# Fitting a nanobody to a DUF3806 protein

A phenylalanine sits among glutamates on a helix of our target, a DUF3806 domain-containing protein from Propionibacteriaceae. All structures and outcomes here are model predictions, not experimental results.

Target sequence: MSEDFHTFDHPEANPPLIEPLDEEGREFLAEALEVAVALRLPEGMAELSQLFNDRREQWFAMGEDERPDPNDFITAVSVLVGQRLAQTLGVDWVIYTDDEGTDLALQVPADRLHEAQNLYIFPLDGIASRWPQDGDGDVLAYYEGVTRYVREQLK

Starting nanobody: QVQLQESGGGLEQAGDSLRLSCAASGLTSSKYVMGWFRQAPGKEREFVAYINEIIGTNYYTNSVKGRFTISRDNAKNTVYLQMNSLKPEDTAVYYCARASRSLTSSSERYYAYWGQGTQVTVSS

Predicted structure:
């Protein structure tokens, strides 16, 4: 269960910098959702999961010189899943920065959790890590696993 | 902090080859995305190539496919852009960049860290 999603607290000497979503972050999310519309991605998580894995398998079956850039598709799926998680869990996107870089994340506030620390979910990494051949391609399992894990941590 | 330094730029003739290097320091993770972008005089910066070890792919803009190759030497923490069959249209300042930890794209907005750039000039 917890192995199926990319969430973490960083118990580092240097805590992450957390900022509200800025104009650039909002534009990124909006553009990814526009790509999702242009590609006619399904809104249902089961259907989206099947499409993601079908595209993934087709892509790896192509010769390397013939493969299109999959990144806009993966990003669009990631943002759709992230938006659905945000809706389902009642949480917001934030800008998360640590010594590895800057990411968009969903923040589950500590005051809703058994533990006294915020929980961060990284849907872009979670979906991207399911694309490689050794990934499982299973977007639905990611969505359901993250949802279940967060709900188990709620007060 | 992540720091990127390009090197290897110079003046070349059309048809020649050149290899750019991007030395990275301050990285604590081996799985990340590195990209090359370029900016010709008076033009917007454009995507050239990325190497993405998260999803297991390299990708190239159409105008350089078959001519340019991106590669990585993990032992040296260095990314390369091998540029073969150079054209005058390849003249630009070339920038190395690192994407945010989980993102990759041909769009420069996903890249959080940038080098200073190295000039490549290709005469006809």

Numbering is sequential along each chain, rather than by an antibody scheme. Every substitution is in the binder, and each mutant is compared with the template, the best design so far. The starting template has no reliable pose on the target.

## 1. CDR2 and CDR3

Q: Is binding impaired by aspartate in place of Ile55, alanine in place of Ser100 and phenylalanine in place of Leu103?

A: Yes, it is predicted to be impaired. Neither design settles into a trustworthy pose, so contacts cannot explain why. The template stays.

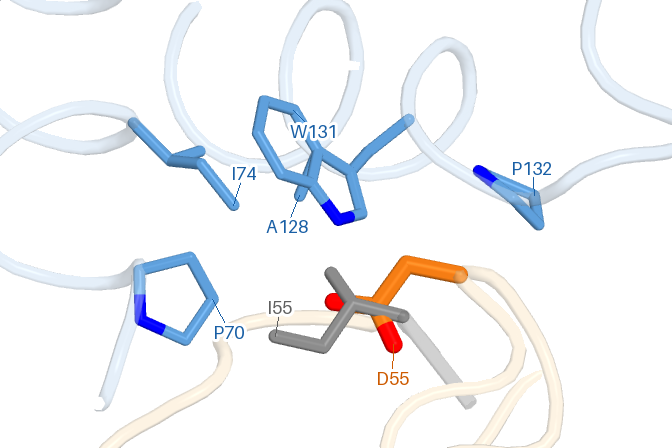
Aspartate in place of Ile55, tentatively placed near target Ile74, Ala128 and Trp131, with the old side chain gray, the new orange and the target blue. Only one of the repeated predictions is pictured each time, with dashes for its possible hydrogen bonds; the description keeps to bonds found in a majority of the models.

## 2. CDR3

Q: Is phenylalanine in place of Arg101 deleterious to binding?

A: No, it is predicted to be highly advantageous. A credible pose emerges, with the ring against target Glu24, Gly25, Phe28, Ile95, Asp103 and Leu104. The hydrophobic core of this patch probably suits an aromatic ring better than a charged arginine. This becomes the template.

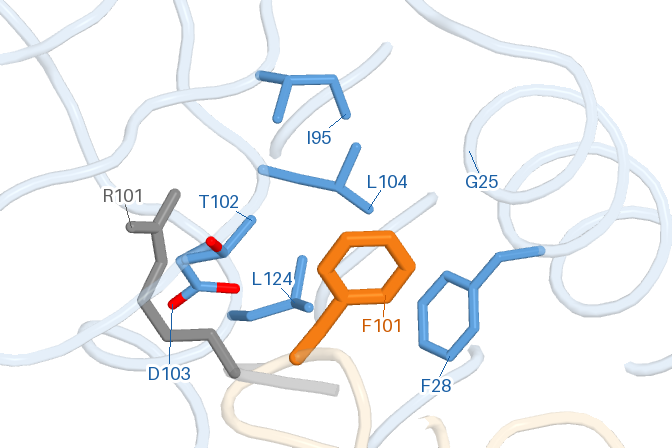
Phenylalanine in place of Arg101 near target Phe28, Ile95 and Leu104, with the old binder overlaid on the new pose.

## 3. All three CDRs

Q: With asparagine in place of Tyr32, aspartate in place of Ile54 and serine in place of Tyr110, does the mutant bind less or more avidly?

A: About equally avidly, the model predicts. Position 32 loses its hydrogen bond to the target's Thr102 backbone. Position 54 trades packing on target Ala128 and Ser129 for a like charge near Asp125, and position 110 lets go of target Phe28 and Glu31. These apparent losses leave the tie unexplained. The template stays.

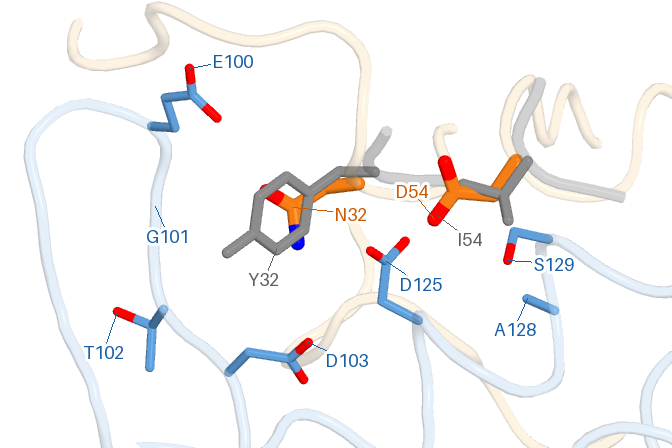
Aspartate in place of Ile54 and asparagine in place of Tyr32, with target Thr102, Asp125 and Ala128.

## 4. CDR3

Q: Is binding impaired by arginine in place of Ser100?

A: Not at all; predicted binding is enhanced. Serine hydrogen-bonds to target Glu24, whereas arginine forms salt bridges with both Asp22 and Glu24, although binder Phe101 stops touching Glu24. A long, positive side chain plausibly suits this acidic edge. Arg100 joins the template.

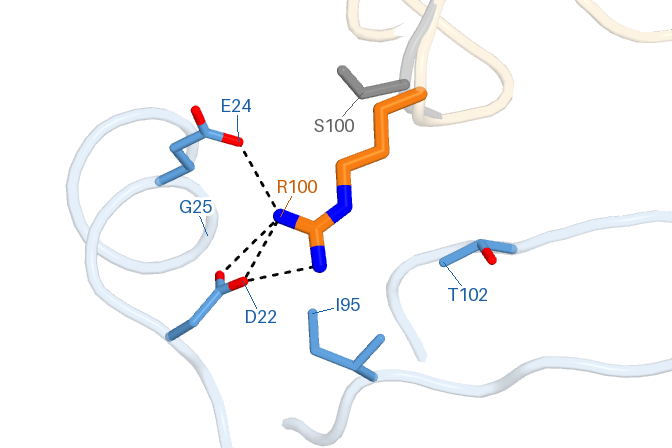
Arginine in place of Ser100 beside target Asp22 and Glu24.

## 5. CDR2 and CDR3

Q: Are asparagine in place of Tyr50, glycine in place of Arg100 and isoleucine in place of Leu103 deleterious?

A: Yes, strongly so in the prediction. Position 50 loses its hydrogen bond and packing with target Asp69, and the salt bridges of position 100 disappear. Isoleucine keeps target Thr75 and Leu124 but misses Ile74 and Ala128. No single loss can be blamed, and the template stays.

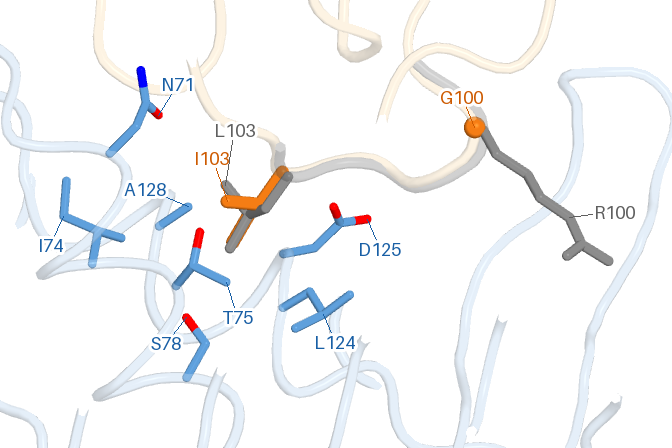
Isoleucine in place of Leu103 and glycine in place of Arg100, with target Ile74, Thr75, Leu124 and Ala128.

## 6. CDR3

Q: Does alanine in place of Ser102 make binding less or more avid?

A: Less avid, as modelled. The binder's backbone still hydrogen-bonds to target Asp103, but the side-chain bond goes with the hydroxyl, which probably accounts for the decline. The template keeps serine.

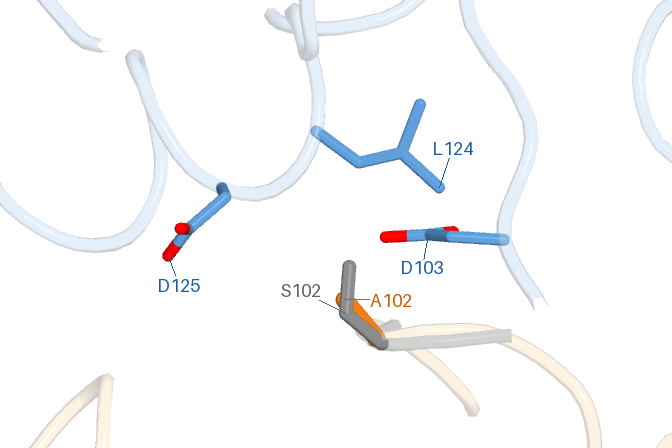
Alanine in place of Ser102 beside target Asp103.

## 7. CDR2 and CDR3

Q: Is binding impaired by glutamate in place of Gly56, valine in place of Thr57 and alanine in place of Thr104?

A: No, it is computed to be enhanced. Glutamate reaches target Pro132, despite the like charge of Asp134 nearby. Valine keeps target Trp59 and adds Pro70, while position 104 loses a backbone hydrogen bond to target Asn71. The extra nonpolar packing may outweigh the costs, though no substitution is isolated. All three enter the template.

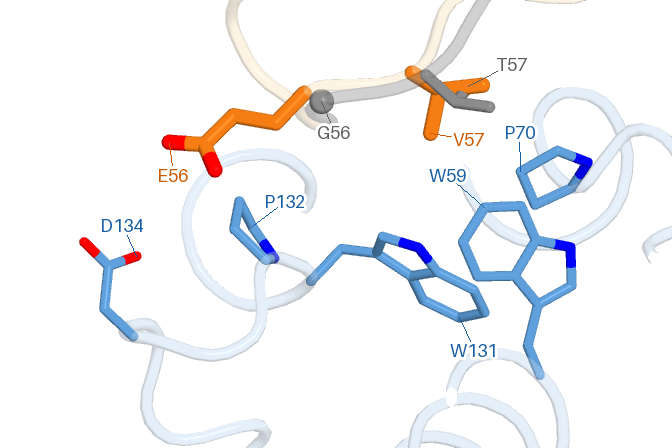
Valine in place of Thr57 and glutamate in place of Gly56, with target Trp59, Pro70, Pro132 and Asp134.

## 8. CDR3

Q: Is tryptophan in place of Tyr110 deleterious?

A: Yes, it is predicted to be deleterious. The larger ring keeps target Phe28 and adds Thr102 and Leu104, but the pose shifts. Binder Arg98 gains a salt bridge with target Glu100, while binder Tyr32 loses its hold on target Gly101 and the Thr102 backbone. The shift may cost more than it gains in this setting. The template stays.

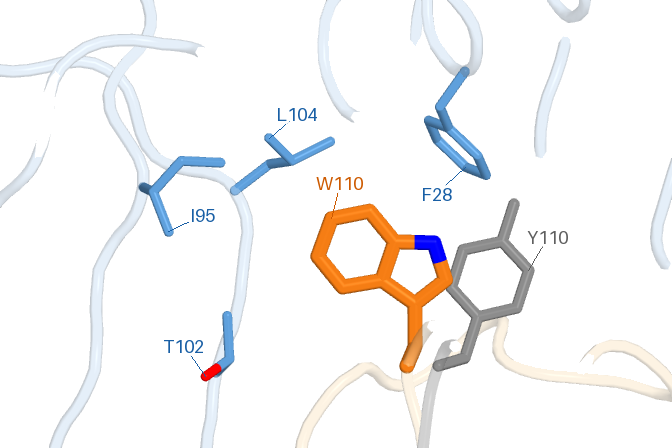
Tryptophan in place of Tyr110 near target Phe28, Thr102 and Leu104, with the old binder overlaid on the new pose.

## 9. CDR2

Q: Does leucine in place of Ile54 give less or more avid binding?

A: Predicted binding is about equal. Both isomers rest on target Ala128, and leucine exchanges Ser129 for Asp125, apparently an even trade along this helix. The template keeps isoleucine.

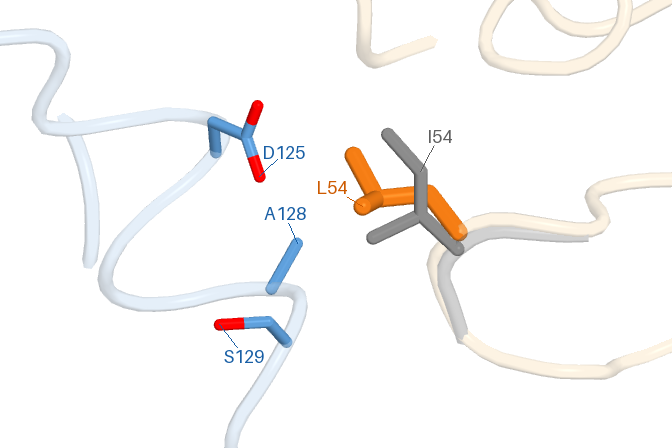
Leucine in place of Ile54 beside target Asp125, Ala128 and Ser129.

## 10. CDR1 and CDR3

Q: Is binding impaired by proline in place of Leu27, glycine in place of Arg98 and glycine in place of Arg100?

A: No, the model finds it roughly preserved. Position 27 loosens from target Asp99, position 98 loses only glancing contacts, and binder Phe101 regains target Glu24. The salt bridges to target Asp22 and Glu24 vanish, so Arg100 seems dispensable in this combination, for reasons the contacts leave unclear. The template stays.

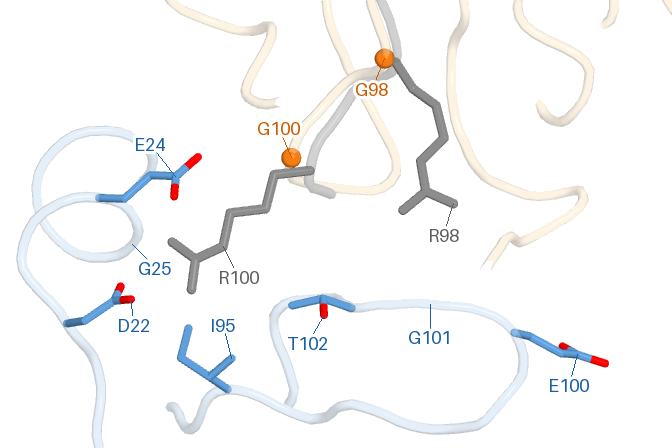
Glycines in place of Arg100 and Arg98, with target Asp22, Glu24 and Glu100.

## 11. CDR3

Q: Is threonine in place of Ser102 deleterious?

A: No, it is essentially neutral in the prediction. Threonine retains both hydrogen bonds to target Asp103 and adds packing there. Set beside the alanine mutant, this suggests that the hydroxyl is what counts. The template keeps serine.

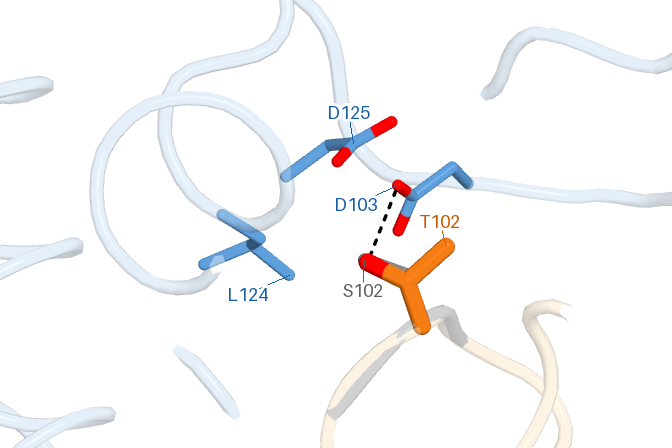
Threonine in place of Ser102 beside target Asp103.

## 12. CDR2 and CDR3

Q: With lysine in place of Tyr59, lysine in place of Arg100 and glutamate in place of Leu103, is binding less or more avid?

A: Less avid, by prediction. Lys100 maintains both salt bridges, but position 59 loses target Pro68, and position 103 gives up target Leu124 and Ala128 while picking up Phe28. Binder Tyr32 and Tyr50 also lose hydrogen bonds. A carboxylate among nonpolar residues is one plausible culprit. The template stays.

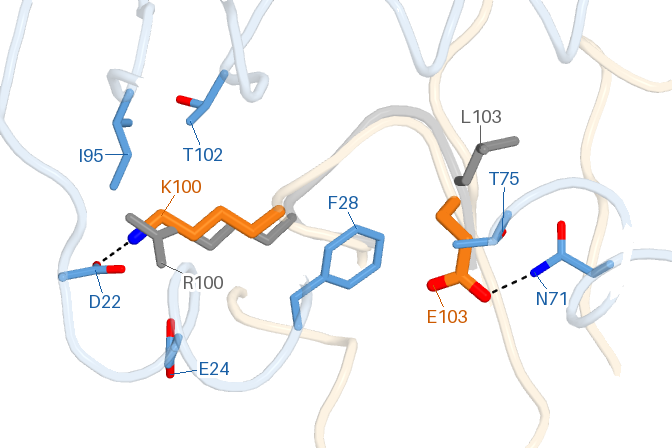
Glutamate in place of Leu103 and lysine in place of Arg100, with target Asp22, Glu24, Phe28 and Thr75.

## 13. All three CDRs

Q: Is binding impaired by proline in place of Val33, leucine in place of Ile54 and tryptophan in place of Tyr110?

A: Not at all; modelled binding is enhanced. Leucine spans target Asp125, Ala128 and Ser129. Tryptophan now lies along target Glu24, Glu27, Phe28 and Glu31, and binder Arg109 gains a salt bridge with Glu27.

Alone, Leu54 is neutral and Trp110 unfavorable, so context appears to matter. Position 33 has no stable target contact before or after, but proline might reshape CDR1 and help the others fit. All three enter the template.

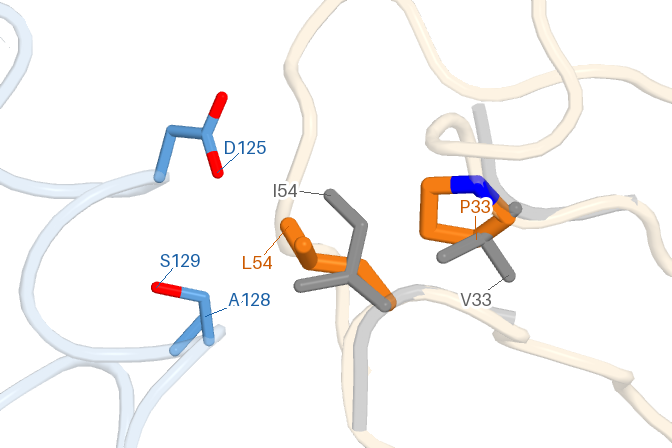
Leucine in place of Ile54 and proline in place of Val33, with target Asp125, Ala128 and Ser129.

## 14. CDR2 and CDR3

Q: Are valine in place of Ile55, lysine in place of Leu103 and isoleucine in place of Ala104 deleterious?

A: Yes, predicted binding suffers greatly. All three positions keep their partners, so their contacts alone do not explain it. Lysine may be costly to bury among target Ile74, Leu124 and Ala128, and nearby, binder Ser102 loses its backbone hydrogen bond to target Asp103. The template stays.

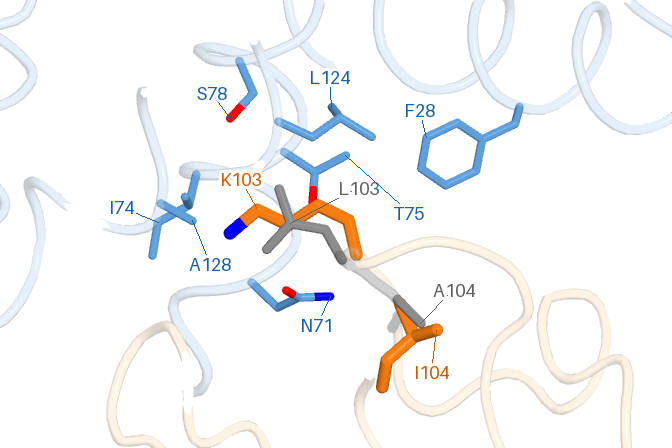
Lysine in place of Leu103 and isoleucine in place of Ala104, with target Asn71, Ile74, Leu124 and Ala128.

## 15. CDR1 and CDR3

Q: With phenylalanine in place of Ser29, tyrosine in place of Phe101 and glutamate in place of Ser105, is binding less or more avid?

A: It is expected to be less avid. Position 29 leaves target Glu100, and tyrosine loses target Gly25, Ile95 and Thr102. Where serine only brushes the target, glutamate brings negative charge near its Glu31 and Asp72. Poorer packing and repulsion could both contribute. The template stays.

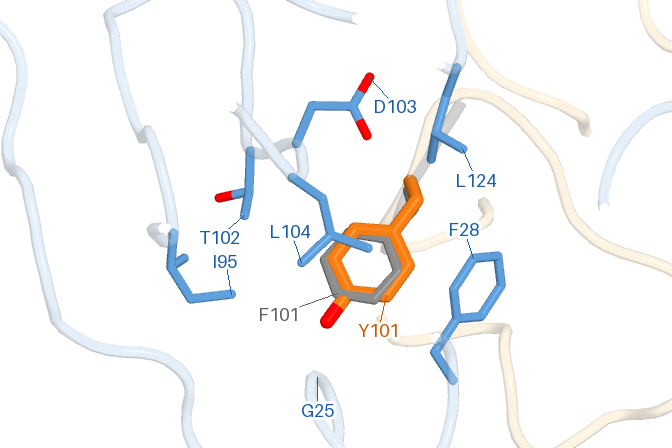
Tyrosine in place of Phe101 near target Phe28, Ile95 and Leu104.

## 16. CDR2

Q: Is binding impaired by threonine in place of Ile55?

A: No, it is predicted to be about preserved. Threonine packs against the same target residues, Ile74, Ala128 and Trp131, suggesting that a smaller branched side chain can suffice. The template keeps isoleucine.

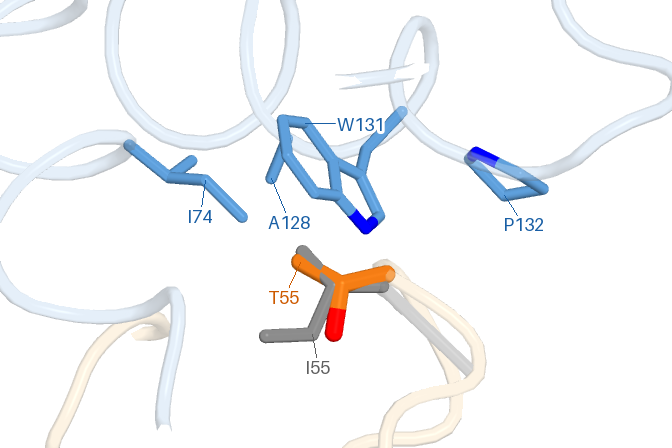
Threonine in place of Ile55 beside target Ile74, Ala128 and Trp131.

## The resulting design

Mutant 13 is the best overall, with a confidently modelled interface and far better predicted binding than the start. It carries Pro33, Leu54, Glu56, Val57, Arg100, Phe101, Ala104 and Trp110.

Final sequence: QVQLQESGGGLEQAGDSLRLSCAASGLTSSKYPMGWFRQAPGKEREFVAYINELIEVNYYTNSVKGRFTISRDNAKNTVYLQMNSLKPEDTAVYYCARARFSLASSSERWYAYWGQGTQVTVSS

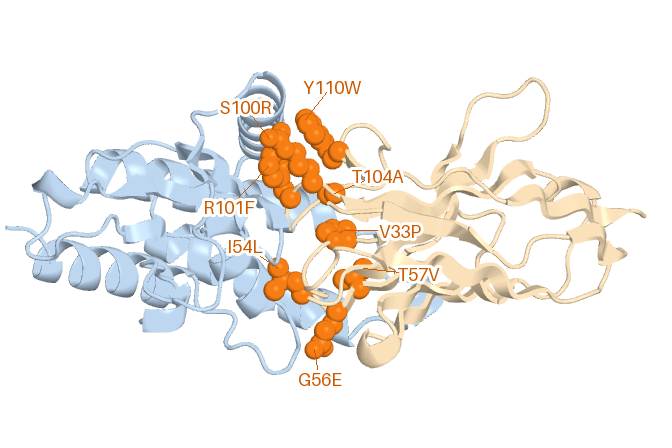
The final complex, with the target pale blue, the binder pale orange and side chains that differ from the start as orange spheres.

## What this target wants

The predictions favor a CDR3 anchored by phenylalanine at binder position 101, against target Phe28, Ile95 and Leu104, followed by a hydroxyl at 102 for target Asp103. They also favor leucine at 103, against target Ile74, Thr75, Leu124 and Ala128: every mutant replacing it fares worse, though always with other substitutions present.

Around this core, arginine at binder position 100 suits target Asp22 and Glu24 without being essential. Tryptophan at 110 is favored only in combination. In CDR2, the preferred design has branched, uncharged side chains at 55 and 57 against the target's tryptophans, and tyrosines at 50 and 59 against target Asp69, while position 54 is tolerant.

The predictions argue against arginine at binder position 101 and against removing the hydroxyl at 102. More tentatively, they discourage either charge at 103 and an acidic side chain at 105.